Q: The target is a VOC family protein from unclassified Methanomassiliicoccales: MDKVRAFDIPVDDMERAKNFYRSVFGWKIIPVPGSGGDFHAANTAPVDENGEVMIPGAINGGFYKRGTHGLEGTFLEIEVESVDECLKRVVSEGGEIIRPKNPILDIAFFSVVRDSEGNVLGLWENIEG

The starting minibinder is: MVRVVREHIEVSRKLIRALRLLYRKGGKDDALKAEIDNLFDEFGILSRGVKKEAKEAKDPKDKAELENAAFNIPIIRNEIGPLLDL

Computed backbone of the complex, before any changes:
Amino acid sequence: MDKVRAFDIPVDDMERAKNFYRSVFGWKIIPVPGSGGDFHAANTAPVDENGEVMIPGAINGGFYKRGTHGLEGTFLEIEVESVDECLKRVVSEGGEIIRPKNPILDIAFFSVVRDSEGNVLGLWENIEG
Amino acid sequence: MVRVVREHIEVSRKLIRALRLLYRKGGKDDALKAEIDNLFDEFGILSRGVKKEAKEAKDPKDKAELENAAFNIPIIRNEIGPLLDL
């Protein structure tokens, strides 16, 4: 069973969004240096030194500027065993490949799809090092 | 590989490695913090460079490589974010 790994929330006003999520949910929201303020980490659970979430069922995410790379909505990143095999199933079940399989450094393969309902999803496959 | 893309990858890997080490130390290593600050500066410069060269590229292979690298920037930031919470 493939798990949800992360979330990505679009924002129009980063300070307003930070205030909302800190006040309503107590999230730790941290600007990622070098982003010009356009991306903030949304940390809901601690990770170990390898970046693995330490609380079962919890996930971390980020706030991105709405419209970045044409992305407009909240989307999930799903961890899969194989992006190649998952993409075959996505197409076969009425989805669409938006961005083909692509390496992220030496740590993962990533892809972007649209599901049968029109929602954007990210697919993440860990690279065994 | 386009030079700015290669450099961006190299700095990104160094940055994540250094952040993991500082995280393991509970944030208690001033020399490592200073190195991480420098790596973040380089990451920012190279990230802007990747985006700029992607817009300006004329060769289709270079443009595709640069656009892919630009798309990867927020994905890399998602890996960095949890390590900033000490």

A: Every structure and outcome here is a computer prediction, not a laboratory measurement.

Q: In the binder's third helix, F71 touches target H69, R99, F110 and V112, N78 hydrogen-bonds to target D8 and E77, E79 pairs with target R5, and P82 meets target V47 and N60. Does F71L+N78E+E79Y+P82K damage binding?

A: No, predicted binding improves, making this the working design. L71 keeps only R99, E78 sits near like charges, Y79 retains packing on target I107 and W124, and K82 makes only glancing contact. Binder N68 and N72 gain hydrogen bonds to R99, which may offset the losses, but no single mutation can be credited.

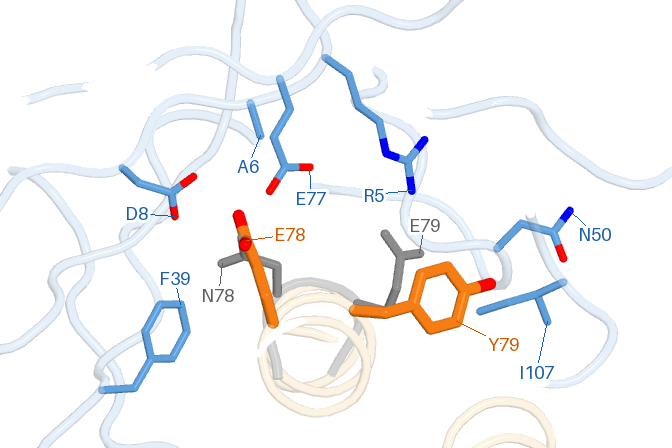
N78E and E79Y near target R5, D8, E77 and I107, with old side chains gray, new ones orange and target residues blue. The close-ups each come from a single predicted structure, whose polar contacts are dashed; the text follows the consensus of the predictions, so the two can differ.

Q: G44, in helix two, grazes target G34, while N72 hydrogen-bonds to target R99, N102 and the P103 backbone. Could G44N+N72K boost binding?

A: No, predicted binding falls sharply, and no reliable complex emerges. Lysine probably cannot replace an amide that both donates and accepts hydrogen bonds, though G44N may contribute.

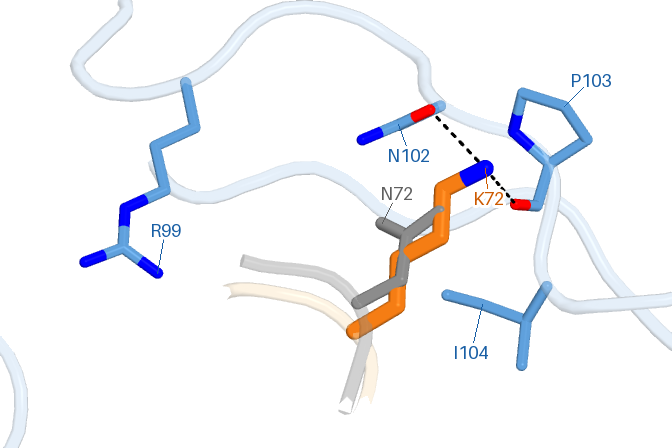
N72K with target R99, N102, P103 and I104.

Q: Besides N72's bonds, I75 rests on target I104 and F110, Y79 covers I107 and W124, and K82 brushes R5. Does N72Q+I75F+Y79L+K82R lose affinity?

A: Yes, predicted affinity drops. F75 adds target E77 and R82 bonds to the target backbone, but Q72 loses R99 and N102, and L79 loses W124. Those losses plausibly dominate.

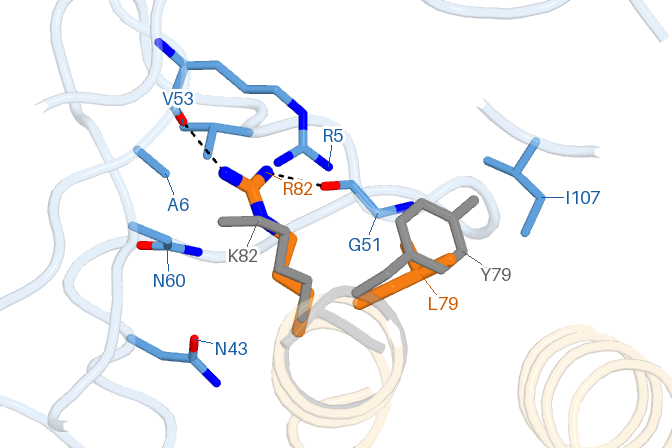
K82R and Y79L near target R5, G51 and I107.

Q: In helix one, S12 touches target L105 and R20 skims E49 and N50. I75 meets I104 and F110, and the tail's D85 pairs with target K28. Would S12A+R20Y+I75L+D85E leave binding unaffected?

A: No, predicted binding drops steeply. Without a trustworthy placement of the binder, the cause stays unclear.

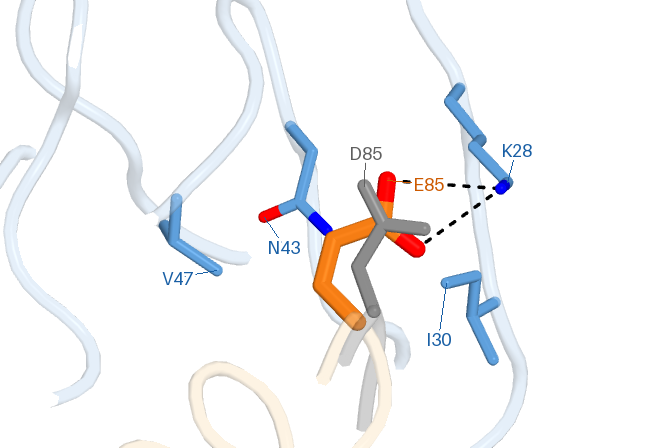
D85E with target K28 and I30.

Q: Y23, in helix one, lies against target D48 and E49, and L71 against R99. Does Y23K+L71E harm binding?

A: It doesn't; predicted binding is stable. K23 adds target V47, and E71 forms a salt bridge with R99. The cost of shedding water may cancel that attraction.

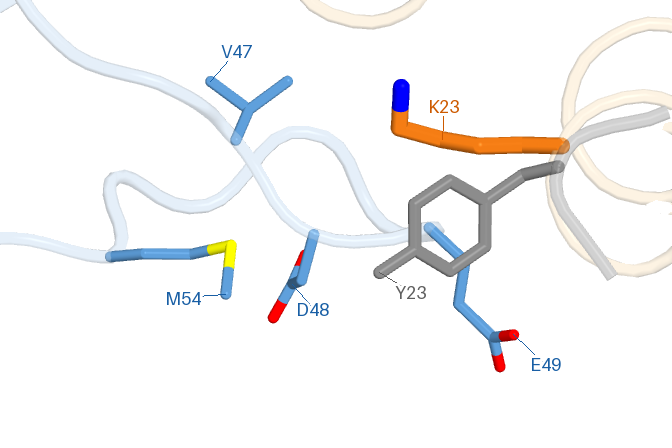
Y23K with target V47, D48 and E49.

Q: R20 skims target E49 and N50, and helix two's F40 rests on target P33. Could R20H+F40A strengthen binding?

A: No, binding is expected to stay level. H20 has no lasting contact and A40 still reaches P33, suggesting neither large side chain is essential.

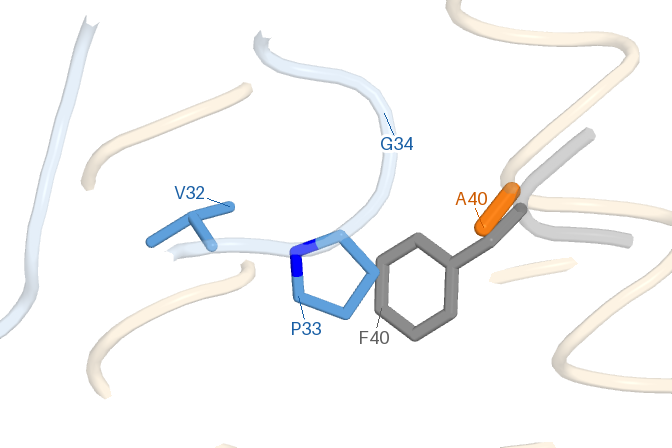
F40A with target V32, P33 and G34.

Q: Helix one's R13 pairs with target D106, L71 touches R99, E78 touches F39, and Y79 covers I107 and W124. Does R13Q+L71F+E78N+Y79E cost affinity?

A: Yes, modelled affinity falls. Q13 trades the salt bridge for target L105. F71 regains its wider contacts and E79 its R5 bridge, while N78 just packs on F39. Binder N72 loses its R99 bond, which may matter more.

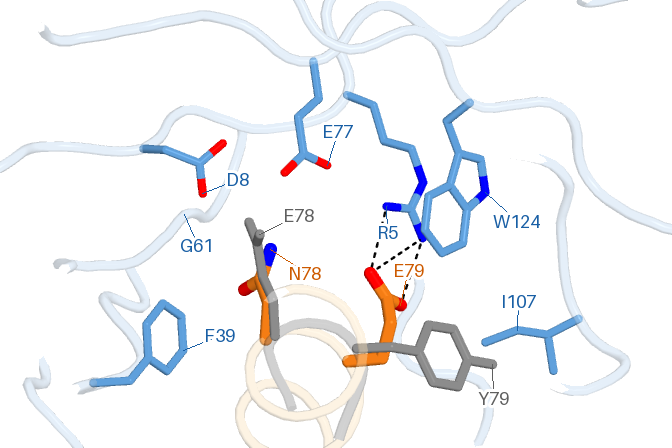
E78N and Y79E near target R5, D8, E77 and W124.

Q: Helix one's I9 touches target L105, and the terminal L86 has no stable partner. Would I9F+L86I leave binding unchanged?

A: Yes, essentially unchanged in the prediction. F9 keeps L105 and I86 only grazes target V47 and D48, so the ring apparently adds little.

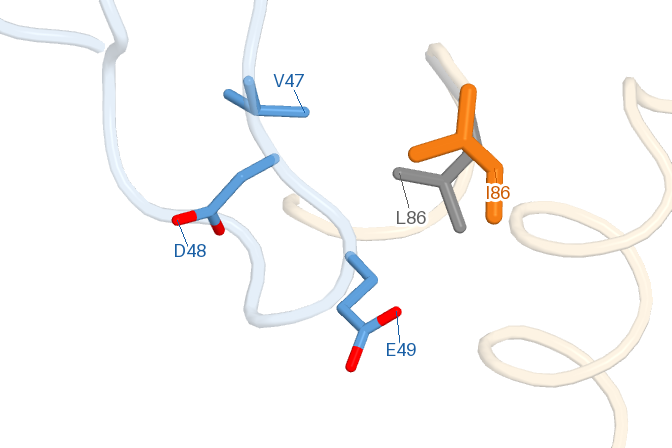
L86I with target V47, D48 and E49.

Q: R13 pairs with target D106, F40 meets P33, G44 grazes G34, and helix three's P74 touches target H69. Does R13D+F40L+G44T+P74E damage binding?

A: It does; predicted binding suffers badly, with no convincing complex. D13 could repel D106 and T44 could crowd G34, but neither is tested alone.

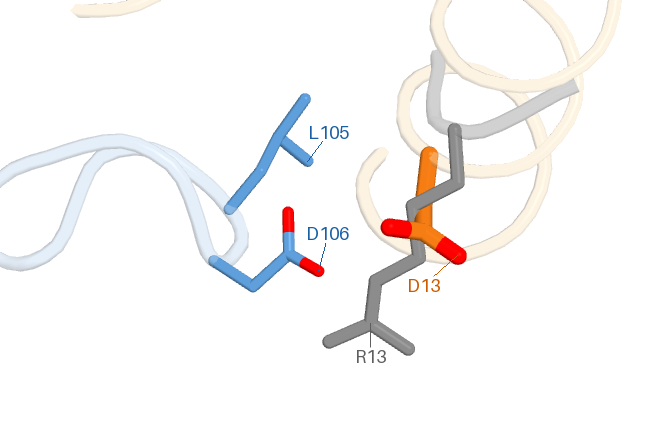
R13D with target L105 and D106.

Q: E78 packs on target F39 near acidic D8 and E77, and L83, late in helix three, touches target N50. Could E78D+L83F improve binding?

A: No, predicted binding holds level. F83 adds target G51, while D78 keeps F39 and the same acidic neighbors, so any repulsion probably persists.

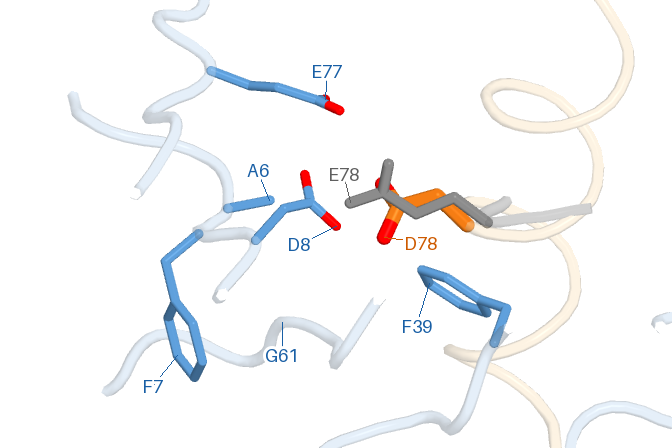
E78D with target D8, F39 and E77.

Q: Helix one's R24 pairs with target E49, F40 meets P33, E78 meets F39, and K82 brushes R5 and N60. Does R24L+F40Y+E78N+K82Y lose affinity?

A: Yes, a large loss is predicted. Y40 and N78 keep their packing, and Y82 settles on target A41, N60 and G61. L24 loses E49, one plausible cause.

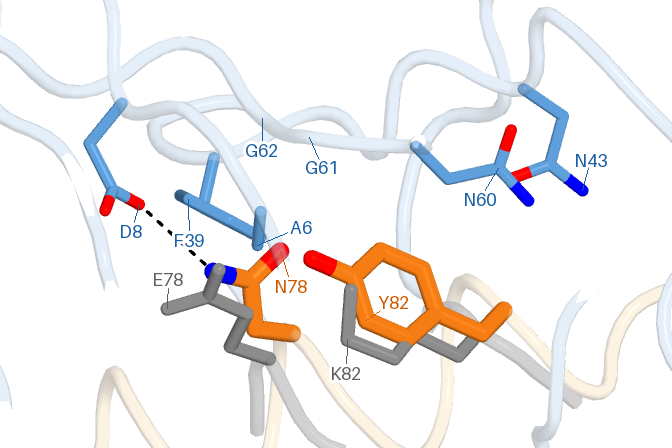
K82Y and E78N near target D8, F39, N60 and G61.

Q: Y23 touches target D48 and E49, and helix three's N68 hydrogen-bonds to R99 and N102. Would Y23F+N68A leave binding unaffected?

A: No, predicted binding drops. F23 keeps both partners, but A68 disengages, and binder L71 and N72 lose R99 too. The disrupted polar network is the likelier cause.

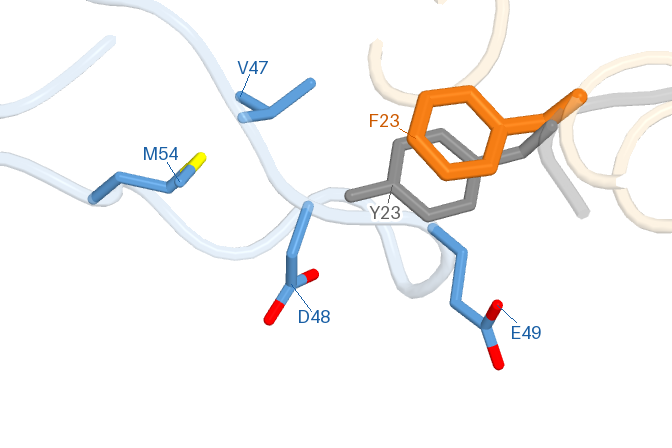
Y23F with target D48 and E49.

Q: R24 pairs with target E49, F40 meets P33, E78 meets F39, and helix three's R77 lies across target V32, S35 and F39. Does R24T+F40L+R77K+E78A hurt binding?

A: It does; predicted binding suffers. L40 and A78 keep their packing, and K77 adds a salt bridge to target D38. T24 loses E49, which may outweigh that gain.

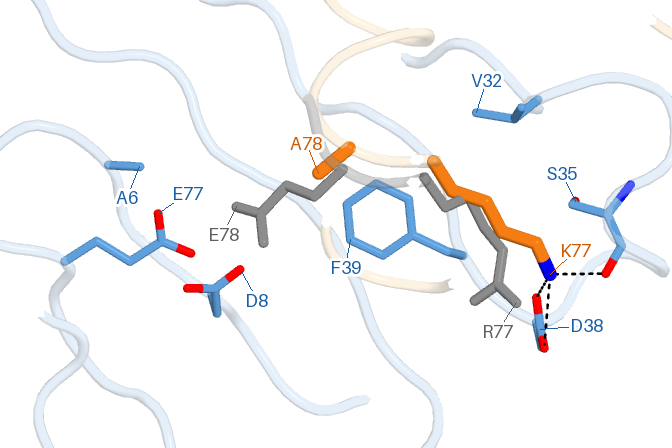
R77K and E78A near target S35, D38 and F39.

Q: G44 grazes target G34, and N72 bonds to R99, N102 and P103. Could G44N+N72L boost binding?

A: No, predicted binding is far weaker, with no dependable arrangement. Leucine's side chain cannot hydrogen-bond, but this mutant shares G44N with the N72K one, so blame remains uncertain.

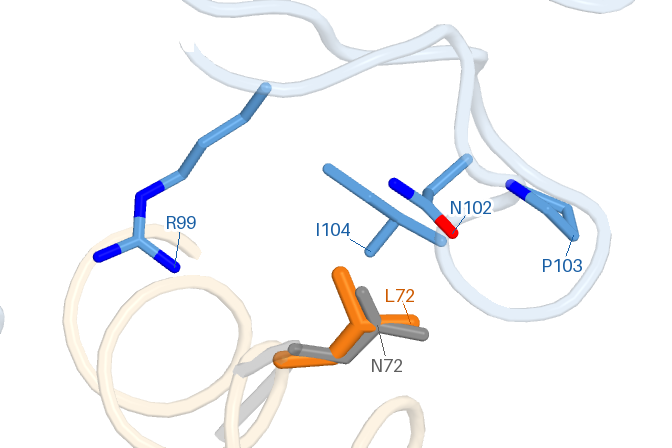
N72L with target R99, N102, P103 and I104.

Q: R24 pairs with target E49, G44 grazes G34, R77 spans V32, S35 and F39, and E78 meets F39. Does R24L+G44N+R77S+E78P lose affinity?

A: Yes, computed affinity falls greatly. N44 bonds to G34's backbone and P78 keeps F39, but L24 loses E49 and S77 retains only V32. Proline may also distort the helix.

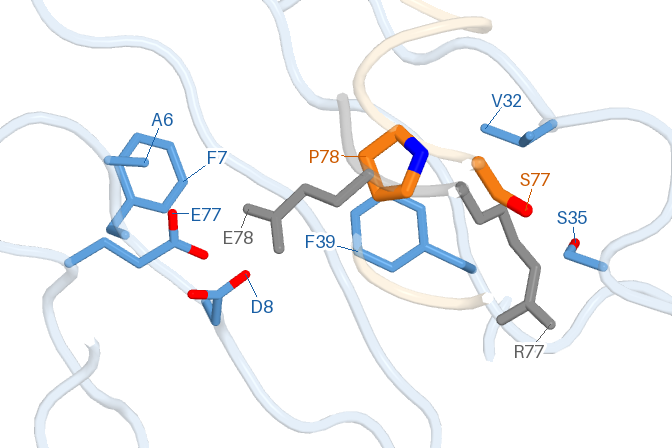
E78P and R77S near target V32, S35 and F39.

Q: E78 touches target F39 and L83 touches N50. Would E78D+L83I leave binding as it is?

A: No, predicted binding declines. D78 keeps F39, I83 exchanges N50 for G51, and binder L84 loses target V32. Since E78D was tolerated alongside L83F, isoleucine is the suspect, perhaps because its branching suits the helix poorly.

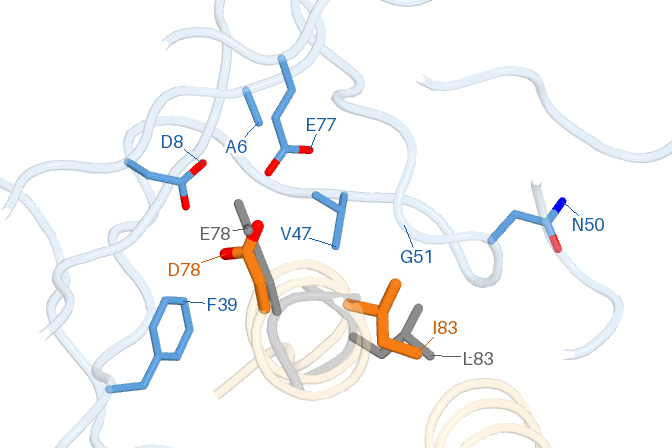
E78D and L83I near target D8, F39, N50 and G51.

Q: I75 rests on target I104 and F110, and D85 pairs with K28. Does I75W+D85L damage binding?

A: It does, severely, in the prediction. W75 adds the target's own L71 and F75, but binder N68 loses a bond to R99, and L85 swaps K28 for target N43. Excess bulk or the missing salt bridge could be responsible.

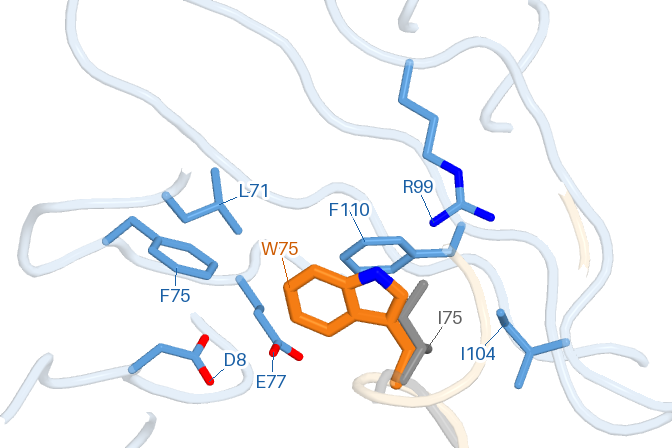
I75W with target L71, F75, I104 and F110.

Q: R13 pairs with target D106, and R77 spans V32, S35 and F39. Could R13K+R77M strengthen binding?

A: Yes, predicted binding rises, and this becomes the working design. K13 packs on L105 and D106 without a salt bridge, and M77 keeps all three partners. Binder I75 gains target W124, and K82 bonds to R5's backbone. Uncharged methionine plausibly suits this largely nonpolar patch, though the mutations are not separated.

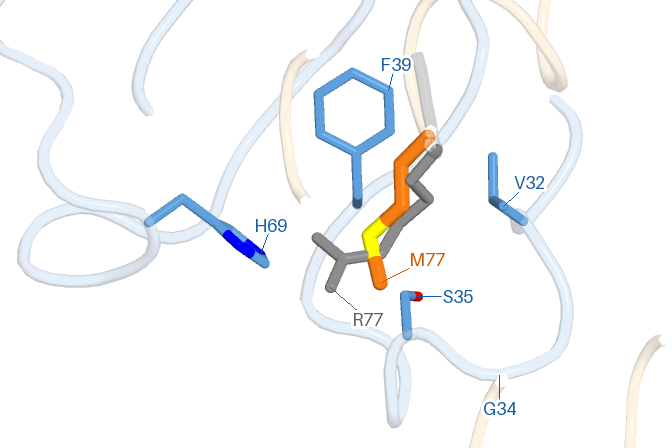
R77M with target V32, S35 and F39.

Q: Which design is best overall?

A: The one carrying R13K+F71L+R77M+N78E+E79Y+P82K, predicted to bind far better than the start: MVRVVREHIEVSKKLIRALRLLYRKGGKDDALKAEIDNLFDEFGILSRGVKKEAKEAKDPKDKAELENAALNIPIIMEYIGKLLDL

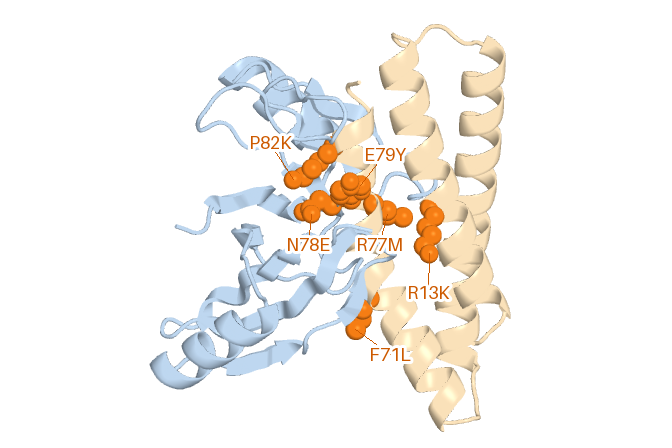
The final complex, with the target pale blue, the binder pale orange and side chains that differ from the start as orange spheres.

Q: What does this target want from a binder?

A: The predictions favor a third helix that combines hydrogen bonds with nonpolar packing. Binder N68 and N72 supply amides for target R99 and N102. Medium-sized I75 fits target I104, F110 and W124, aromatic Y79 covers I107 and W124, and long, uncharged M77 spans V32 and F39. At the edges, they favor a positive residue at 24 for target E49 and a negative one at 85 for K28. Binder positions 9, 23, 40 and 71 tolerate some variation.

They disfavor replacing either asparagine, enlarging G44, changing I75, losing those edge charges or putting proline at 78, although all that evidence comes from combined mutations. An extra salt bridge or contact does not guarantee better predicted binding.